# Substitutions in a minibinder against the bacterial ATP synthase epsilon chain

A phenylalanine on a β-strand is the only aromatic residue at the site examined on the bacterial ATP synthase epsilon chain. Methionine, leucine, valine and proline extend the nonpolar surface, and glutamates add negative charge. Variants of a 75-residue minibinder were compared at this site. All structures and effects on binding were computed, and none has been tested by experiment.

Target sequence: MADKLHFELVSPERLLMSADADMVTVPGAEGDFGVMAGHAPFMTTLRPGVVDVQDGREETRLFVRGGFAEVNAEGLTLLAEHSVPLDELDSAALDQEIQNAQEDVDDAASDAARSRAEVKLNHLKQLRDAL

Starting binder sequence: GIKYHEIVLLLRSKDKDGNEVVRLKFLNALLTEDEIKAEAREYFKDENPDSEVKVYGEAEPDGKPILPVFTFVLQ

Predicted structure:
Amino acid sequence: MADKLHFELVSPERLLMSADADMVTVPGAEGDFGVMAGHAPFMTTLRPGVVDVQDGREETRLFVRGGFAEVNAEGLTLLAEHSVPLDELDSAALDQEIQNAQEDVDDAASDAARSRAEVKLNHLKQLRDAL
Amino acid sequence: GIKYHEIVLLLRSKDKDGNEVVRLKFLNALLTEDEIKAEAREYFKDENPDSEVKVYGEAEPDGKPILPVFTFVLQ
């Protein structure tokens, strides 16, 4: 019946985006996949990457890391641990955050502290690479 | 019982004005279904008790890598 896919992106605190779209491209565990209205039921974990929302001439791109994607009769739902619209990122500010995280790795007093700092550094680099 | 990891809780309800309420919680633990429900009830204790919670996760690997989903009402 519906001509468009209903799409929701949810973060821990709230529903971040709710829209109808022609197609959404999602970074699934086995690679990127496209979802349109009527897509068969499907569920996958998310790889760090870009969600691309196409609606007519408009394109919205968001970075996601962590969580799941679910397709069902009601549409596509992304449950993302971290999400940010790409057009809101400041690359200079992000480069500074990466430098600060590198310093935290260099300054770590224990293997456990260094491991946690390295995880944060890696996540920031994944975000930077998506720009 | 079966234990799960990579657990995600999705709560949906409506507030008094009819506005949609959506909450998401990731649990970083290896838990049974009953333990997941207990964690959800504590985490969402201030939410509408009639809220529905959908649970996503992966069953502990024993050669059955199914992504189980179940749903329950907070009460």
């Amino acid at each position: 019946m519906a001509d468009k896919l209903h799409f929701e992106l949810v973060s821990p605190e709230r529903l971040l985006m709710s829209a109808d779209a022609d197609m959404v491209t999602v970074p699934g565990a086995e690679g990127d996949f496209g979802v349109m209205a009527g897509h068969a039921p499907f569920m996958t974990t998310l790889r760090p990457g870009v969600v691309d929302v196409q609606d007519g001439r408009e394109e919205t791109r968001l970075f996601v890391r962590g969580g799941f994607a679910e397709v069902n009769a009601e549409g596509l739902t992304l449950l993302a641990e971290h999400s940010v619209p790409l057009d809101e990122l400041d690359s200079a500010a992000l480069d500074q955050e990466i430098q600060n995280a590198q310093e935290d790795v260099d300054d770590a007093a224990s293997d456990a502290a260094r491991s946690r700092a390295e995880v944060k550094l890696n996540h920031l680099k994944q975000l930077r690479d998506a720009l | 019982g079966i234990k799960y990891h990579e657990i995600v809780l999705l709560l949906r309800s409506k507030d008094k004005d009819g506005n949609e309420v959506v909450r998401l919680k990731f649990l970083n633990a290896l838990l049974t279904e009953d333990e997941i429900k207990a964690e959800a009830r504590e985490y969402f204790k201030d939410e509408n008790p009639d809220s529905e919670v959908k649970v996503y996760g992966e069953a502990e690997p024993d050669g059955k890598p199914i992504l189980p989903v179940f749903t329950f009402v907070l009460q």

In the starting model, binder Val8 and Tyr56 both touched target Phe68 and Leu79, while binder Leu24 and Phe26 met the loop containing target Pro12. Binder Arg12 and Lys54 formed salt bridges with target Glu8 and Glu70, respectively.

## V22E and L24F

With V22E and L24F in the binder's second strand, predicted binding was far weaker than for the starting design. Val22 had rested on target Val10, and Leu24 on target Val10, Ser11, Pro12 and Leu79. The variant could not be placed reliably. A charge on this nonpolar patch, a bulkier ring, or both may have disturbed the fit.

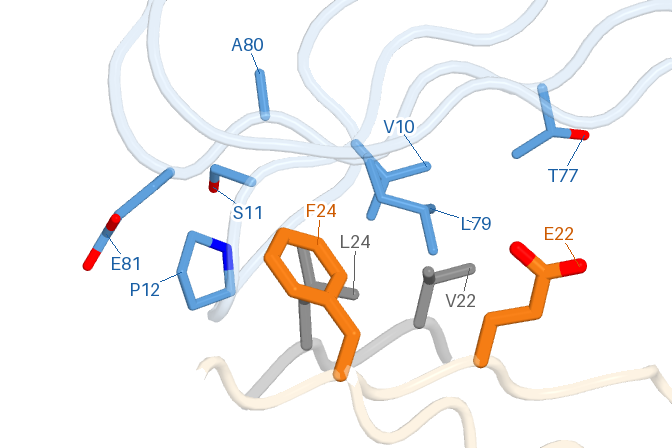
V22E and L24F near target Val10, Pro12 and Leu79, with old side chains in gray, new ones in orange and target residues in blue. Each close-up shows one of several predicted models, with close polar atoms joined by dashes; only those that persist from model to model count as bonds in the text.

## L24H and V69F

Pairing L24H with V69F was also computed to be strongly unfavorable. Histidine put a polar ring where leucine had met target Val10 and Leu79, whereas Val69, in the binder's fourth strand, had made no consistent contact. Position 24 was thus the likelier cause, although no dependable complex was available to confirm this.

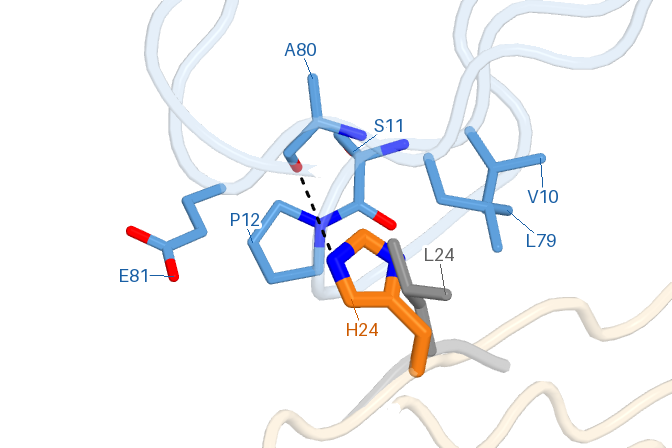
L24H beside target Val10, Ser11, Pro12 and Leu79.

## E6D and L24F

The design carrying E6D and L24F had lower predicted affinity than the start. In the first strand, the shorter Asp6 lost the contact with target Phe68. Phe24 kept leucine's partners, reached target Ala80 and Glu81, and formed a backbone hydrogen bond with target Pro12. Other contacts appeared too, but binder Val8 and Leu10 left target Leu79, and binder Phe26 left target Pro12. The gains apparently did not make up for the lost packing.

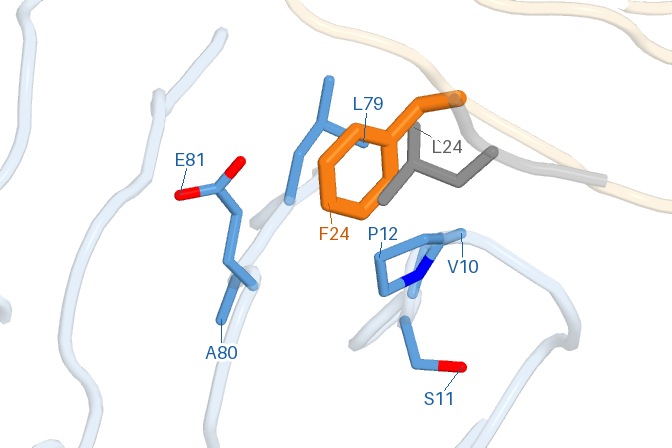
L24F with target Val10, Pro12, Leu79, Ala80 and Glu81.

## L10I and E20Q

With L10I and E20Q, the binder was predicted to bind more tightly, and it became the best design so far. Glu20, in the second strand, had lain near target Glu8, so neutral glutamine plausibly relieved a repulsion without making a lasting contact itself. In the first strand, Ile10 only grazed target Leu79, where leucine had packed. Binder Leu67 also gained contact with target Thr44. This comparison did not separate the two substitutions.

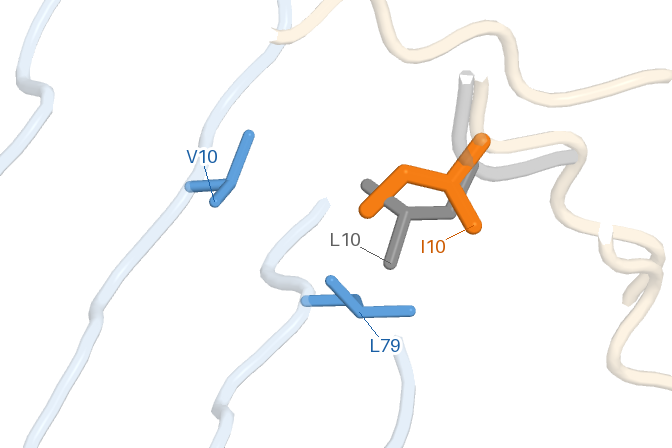
L10I near target Val10 and Leu79.

## V8M and F26H

Adding V8M and F26H gave a design far inferior by the score. Binder Val8 had packed against target Phe68 and Leu79, while binder Phe26 had spanned target Pro12, Gly67, Ala80 and Glu81. No convincing binding mode emerged, and either methionine's length or histidine's polarity could have been responsible.

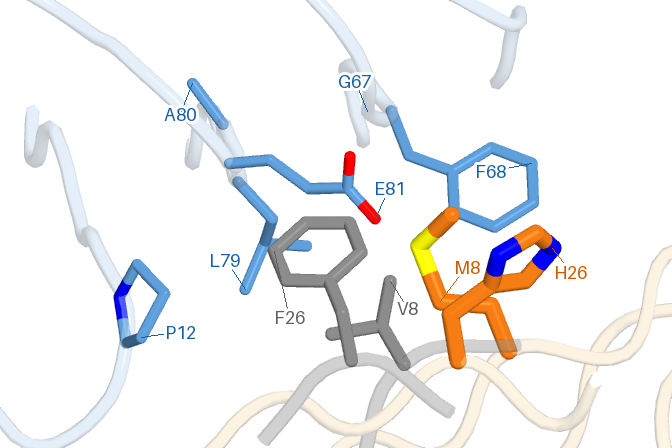
V8M and F26H among target Pro12, Gly67, Phe68 and Leu79.

## Q20E

The reversal Q20E made predicted binding much weaker than for the best design so far. Gln20 had held no steady contact, yet restoring the acid left the binder without a well-defined position. Because Ile10 was retained, this isolated the value of glutamine in that background and supported the inferred repulsion from target Glu8.

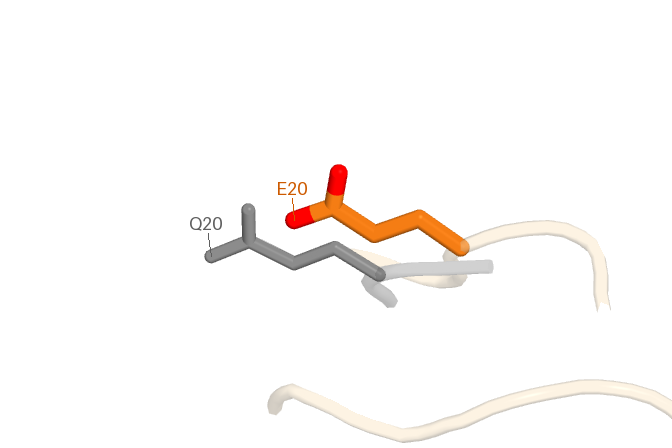
Q20E, with no target residue close enough to be drawn.

## V8M

On its own, V8M was computed to be highly unfavorable. The compact valine had fitted against target Phe68 and Leu79, whereas the methionine variant had no reliable placement. Both side chains are nonpolar, which pointed to size or shape as the problem.

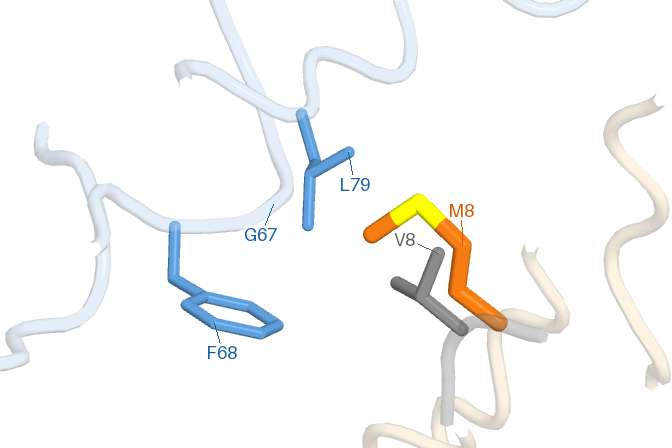
V8M next to target Gly67, Phe68 and Leu79.

## Y56S

Predicted affinity was far lower after Y56S in the third strand. The tyrosine had lain across target Met43, Phe68, Glu70 and Leu79 and hydrogen-bonded to Glu70. Serine keeps a hydroxyl but has neither the ring's surface nor its reach, which probably explains why no credible complex was obtained.

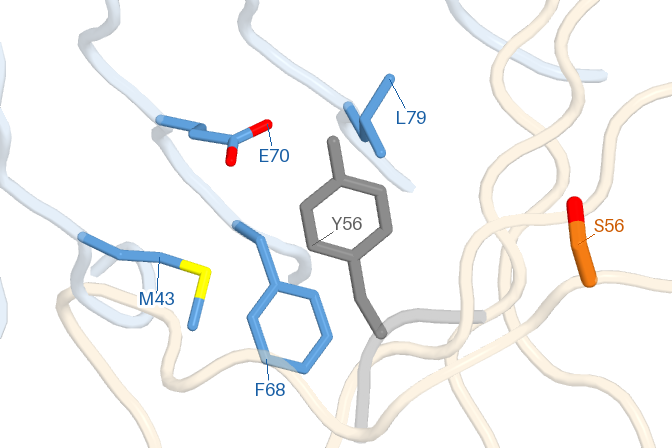
Y56S laid onto the earlier design's pose, with target Met43, Phe68, Glu70 and Leu79.

## R12L and L24Y

A design combining R12L and L24Y was predicted to bind much more weakly. Leucine could not replace the salt bridge from Arg12, in the first strand, to target Glu8. Tyrosine added bulk where Leu24 had met target Val10, Pro12 and Leu79. The binder's orientation became uncertain, and either change may have contributed.

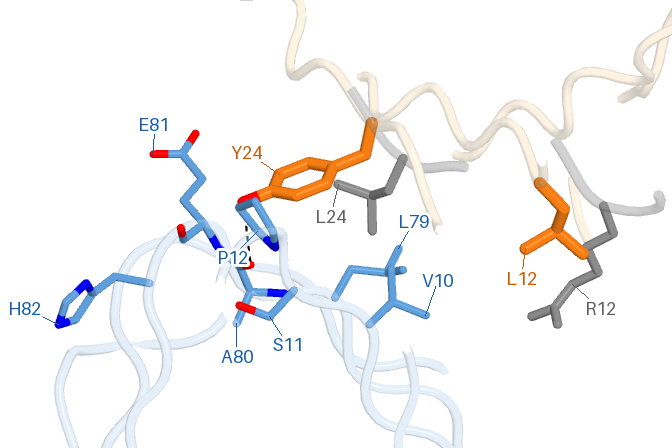
R12L and L24Y, shown with target Val10, Pro12, Leu79 and Glu81.

## E58D

The third-strand substitution E58D was far inferior by the score. Glu58 had only brushed target Thr45 and Phe68, so its contacts did not explain the loss of a dependable pose. Aspartate's low preference for β-strands is one possible reason.

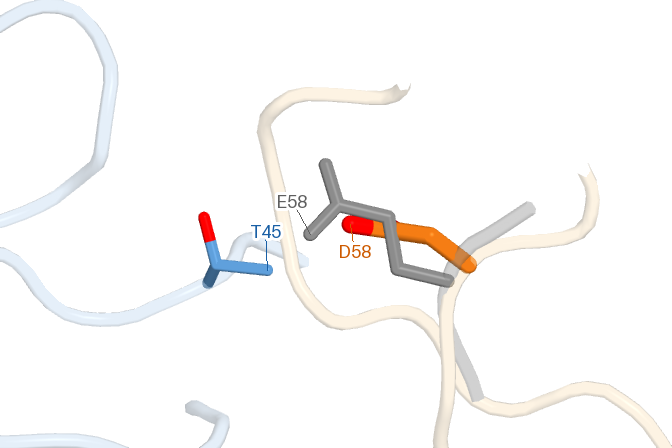
E58D superimposed on the earlier design's pose, near target Thr45.

## G1E

At the binder's N-terminus, G1E gave much weaker predicted binding. Neither residue at this loop position engaged the target consistently. Elsewhere, binder Glu6 lost contact with target Phe68, and binder Leu67 with target Thr44, but how the terminus brought this about was unclear.

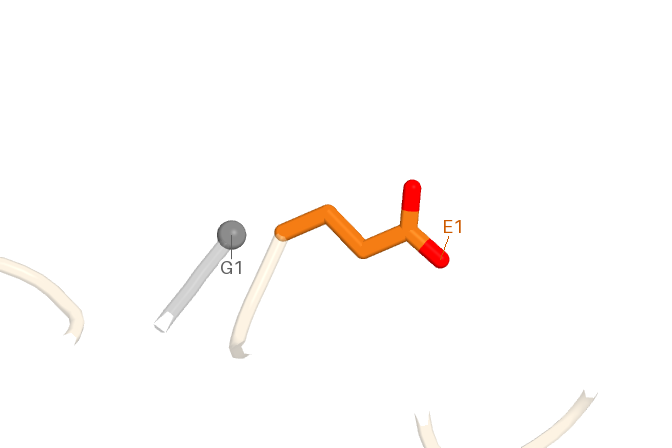
G1E, with no target residue within drawing range.

## F26D

F26D was computed to be strongly unfavorable. The ring had covered target Pro12, Gly67, Ala80 and Glu81, and without it the binder found no clear placement. Aspartate offers little packing surface and would bring negative charge toward target Glu81, both plausible penalties.

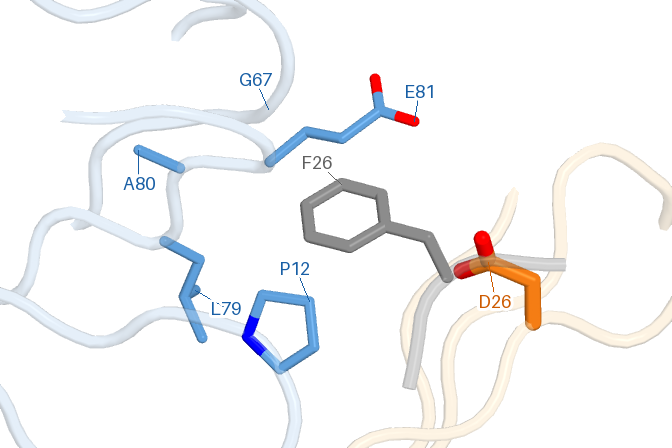
F26D near target Pro12, Gly67, Ala80 and Glu81.

## P68R

Predicted affinity was higher with P68R in the binder's fourth strand, making this the best design so far. Proline had had no stable target partner, and arginine touched target Met43 only lightly. Elsewhere, binder Glu6 gained a hydrogen bond to the backbone of target Gly67, and binder Glu58 settled against target Phe68. The benefit may have been indirect, since replacing proline restores a backbone NH and allows a more regular strand.

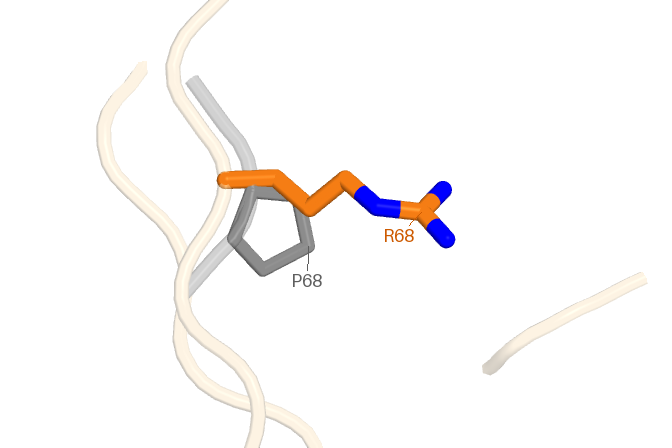
P68R in the binder, with no target residue near enough to show.

## E58Y and L67N

Together, E58Y and L67N left predicted binding about the same and were not kept. Tyr58 retained glutamate's contacts with target Thr45 and Phe68. Asn67, in the fourth strand, kept leucine's contact with target Met43 but not Thr44, and the hydrogen bond from binder Glu6 to target Gly67 disappeared. Both substitutions may have been tolerated, or their effects may have canceled.

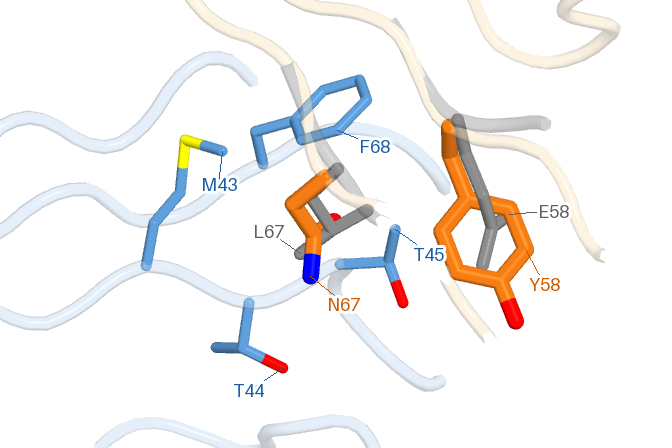
E58Y and L67N with target Met43, Thr44, Thr45 and Phe68.

## L24A

L24A was roughly equivalent by the score, and leucine was retained. Alanine barely reached target Val10, whereas leucine had contacted target Val10, Pro12 and Leu79. Binder Ile10 and Phe26 now met target Leu79, although Phe26 lost target Gly67. Neighboring side chains therefore seemed able to compensate for a smaller residue here.

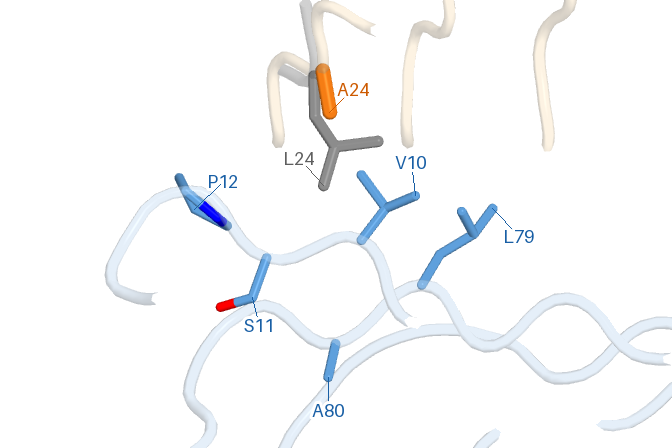
L24A facing target Val10, Pro12 and Leu79.

## V8A and P61V

Predicted binding was stronger with V8A and P61V, and both were carried forward. Ala8 kept valine's contact with target Phe68 but gave up target Leu79, which binder Phe26 now reached. Position 61, in the third strand, had no persistent contact before or after. Alanine may have made room for Phe26, or valine may have suited the strand better than proline; neither substitution was examined alone.

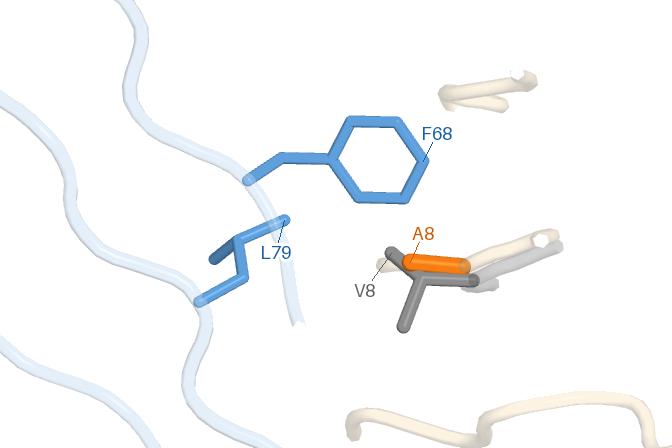
V8A beside target Phe68 and Leu79.

## F26Q and Y56E

The design with F26Q and Y56E had far lower predicted affinity than the best design so far. Both rings had contacted target Phe68 and Leu79, and no trustworthy pose remained without them. Besides the lost packing, Glu56 may have been repelled by target Glu70, the tyrosine's former hydrogen-bond partner.

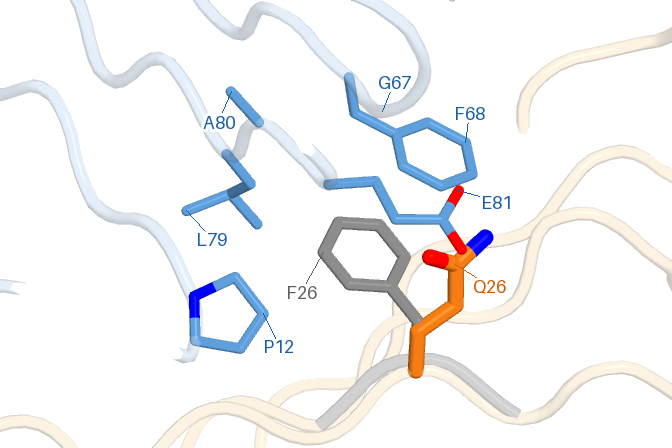
F26Q laid onto the earlier design's pose, with target Pro12, Phe68, Leu79 and Glu81.

## E6L and F26Q

With E6L and F26Q, the binder was predicted to bind more weakly. Leu6 kept contact with target Phe68 and added Thr45, but lacked glutamate's hydrogen bond to target Gly67. Gln26 touched only target Glu81, whereas phenylalanine had also covered target Pro12, Gly67, Phe68, Leu79 and Ala80. Either loss could have contributed.

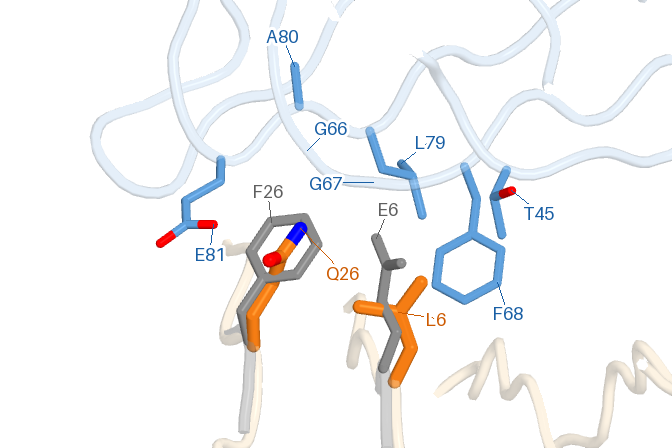
E6L and F26Q with target Thr45, Gly67, Phe68 and Glu81.

## The design with V8A, L10I, E20Q, P61V and P68R

The best design overall carried these five substitutions, and its predicted binding was far stronger than that of the start. Its interface was modeled with confidence.

Final binder sequence: GIKYHEIALILRSKDKDGNQVVRLKFLNALLTEDEIKAEAREYFKDENPDSEVKVYGEAEVDGKPILRVFTFVLQ

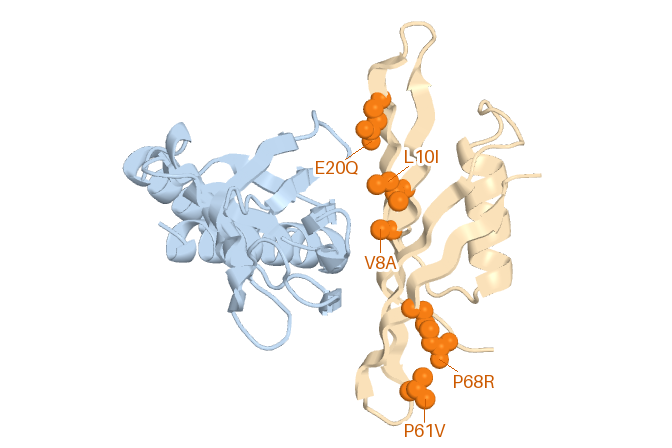
The final complex, with the target in pale blue, the binder in pale orange and side chains that differ from the start as orange spheres.

The predictions favored aromatic side chains at binder positions 26 and 56, covering target Phe68 and Leu79, with Tyr56 also hydrogen-bonding to target Glu70. Every design that put a more polar residue at either position fared worse. Beside these rings, compact nonpolar residues were preferred: alanine or valine at binder position 8, and leucine or alanine at 24. Methionine at 8 was disfavored, as were all designs with a ring at 24, although each of those carried a second substitution.

Around this core, the favored design paired binder Arg12 and Lys54 with target glutamates, hydrogen-bonded Glu6 to the target backbone, and kept position 20 neutral. Replacing strand prolines helped at binder position 68 and accompanied a gain at 61. The predictions argued against acidic side chains near the target's glutamates, most clearly at binder positions 20 and 26. They also disfavored glutamate at position 1 and aspartate at 58, for reasons the contacts left unresolved.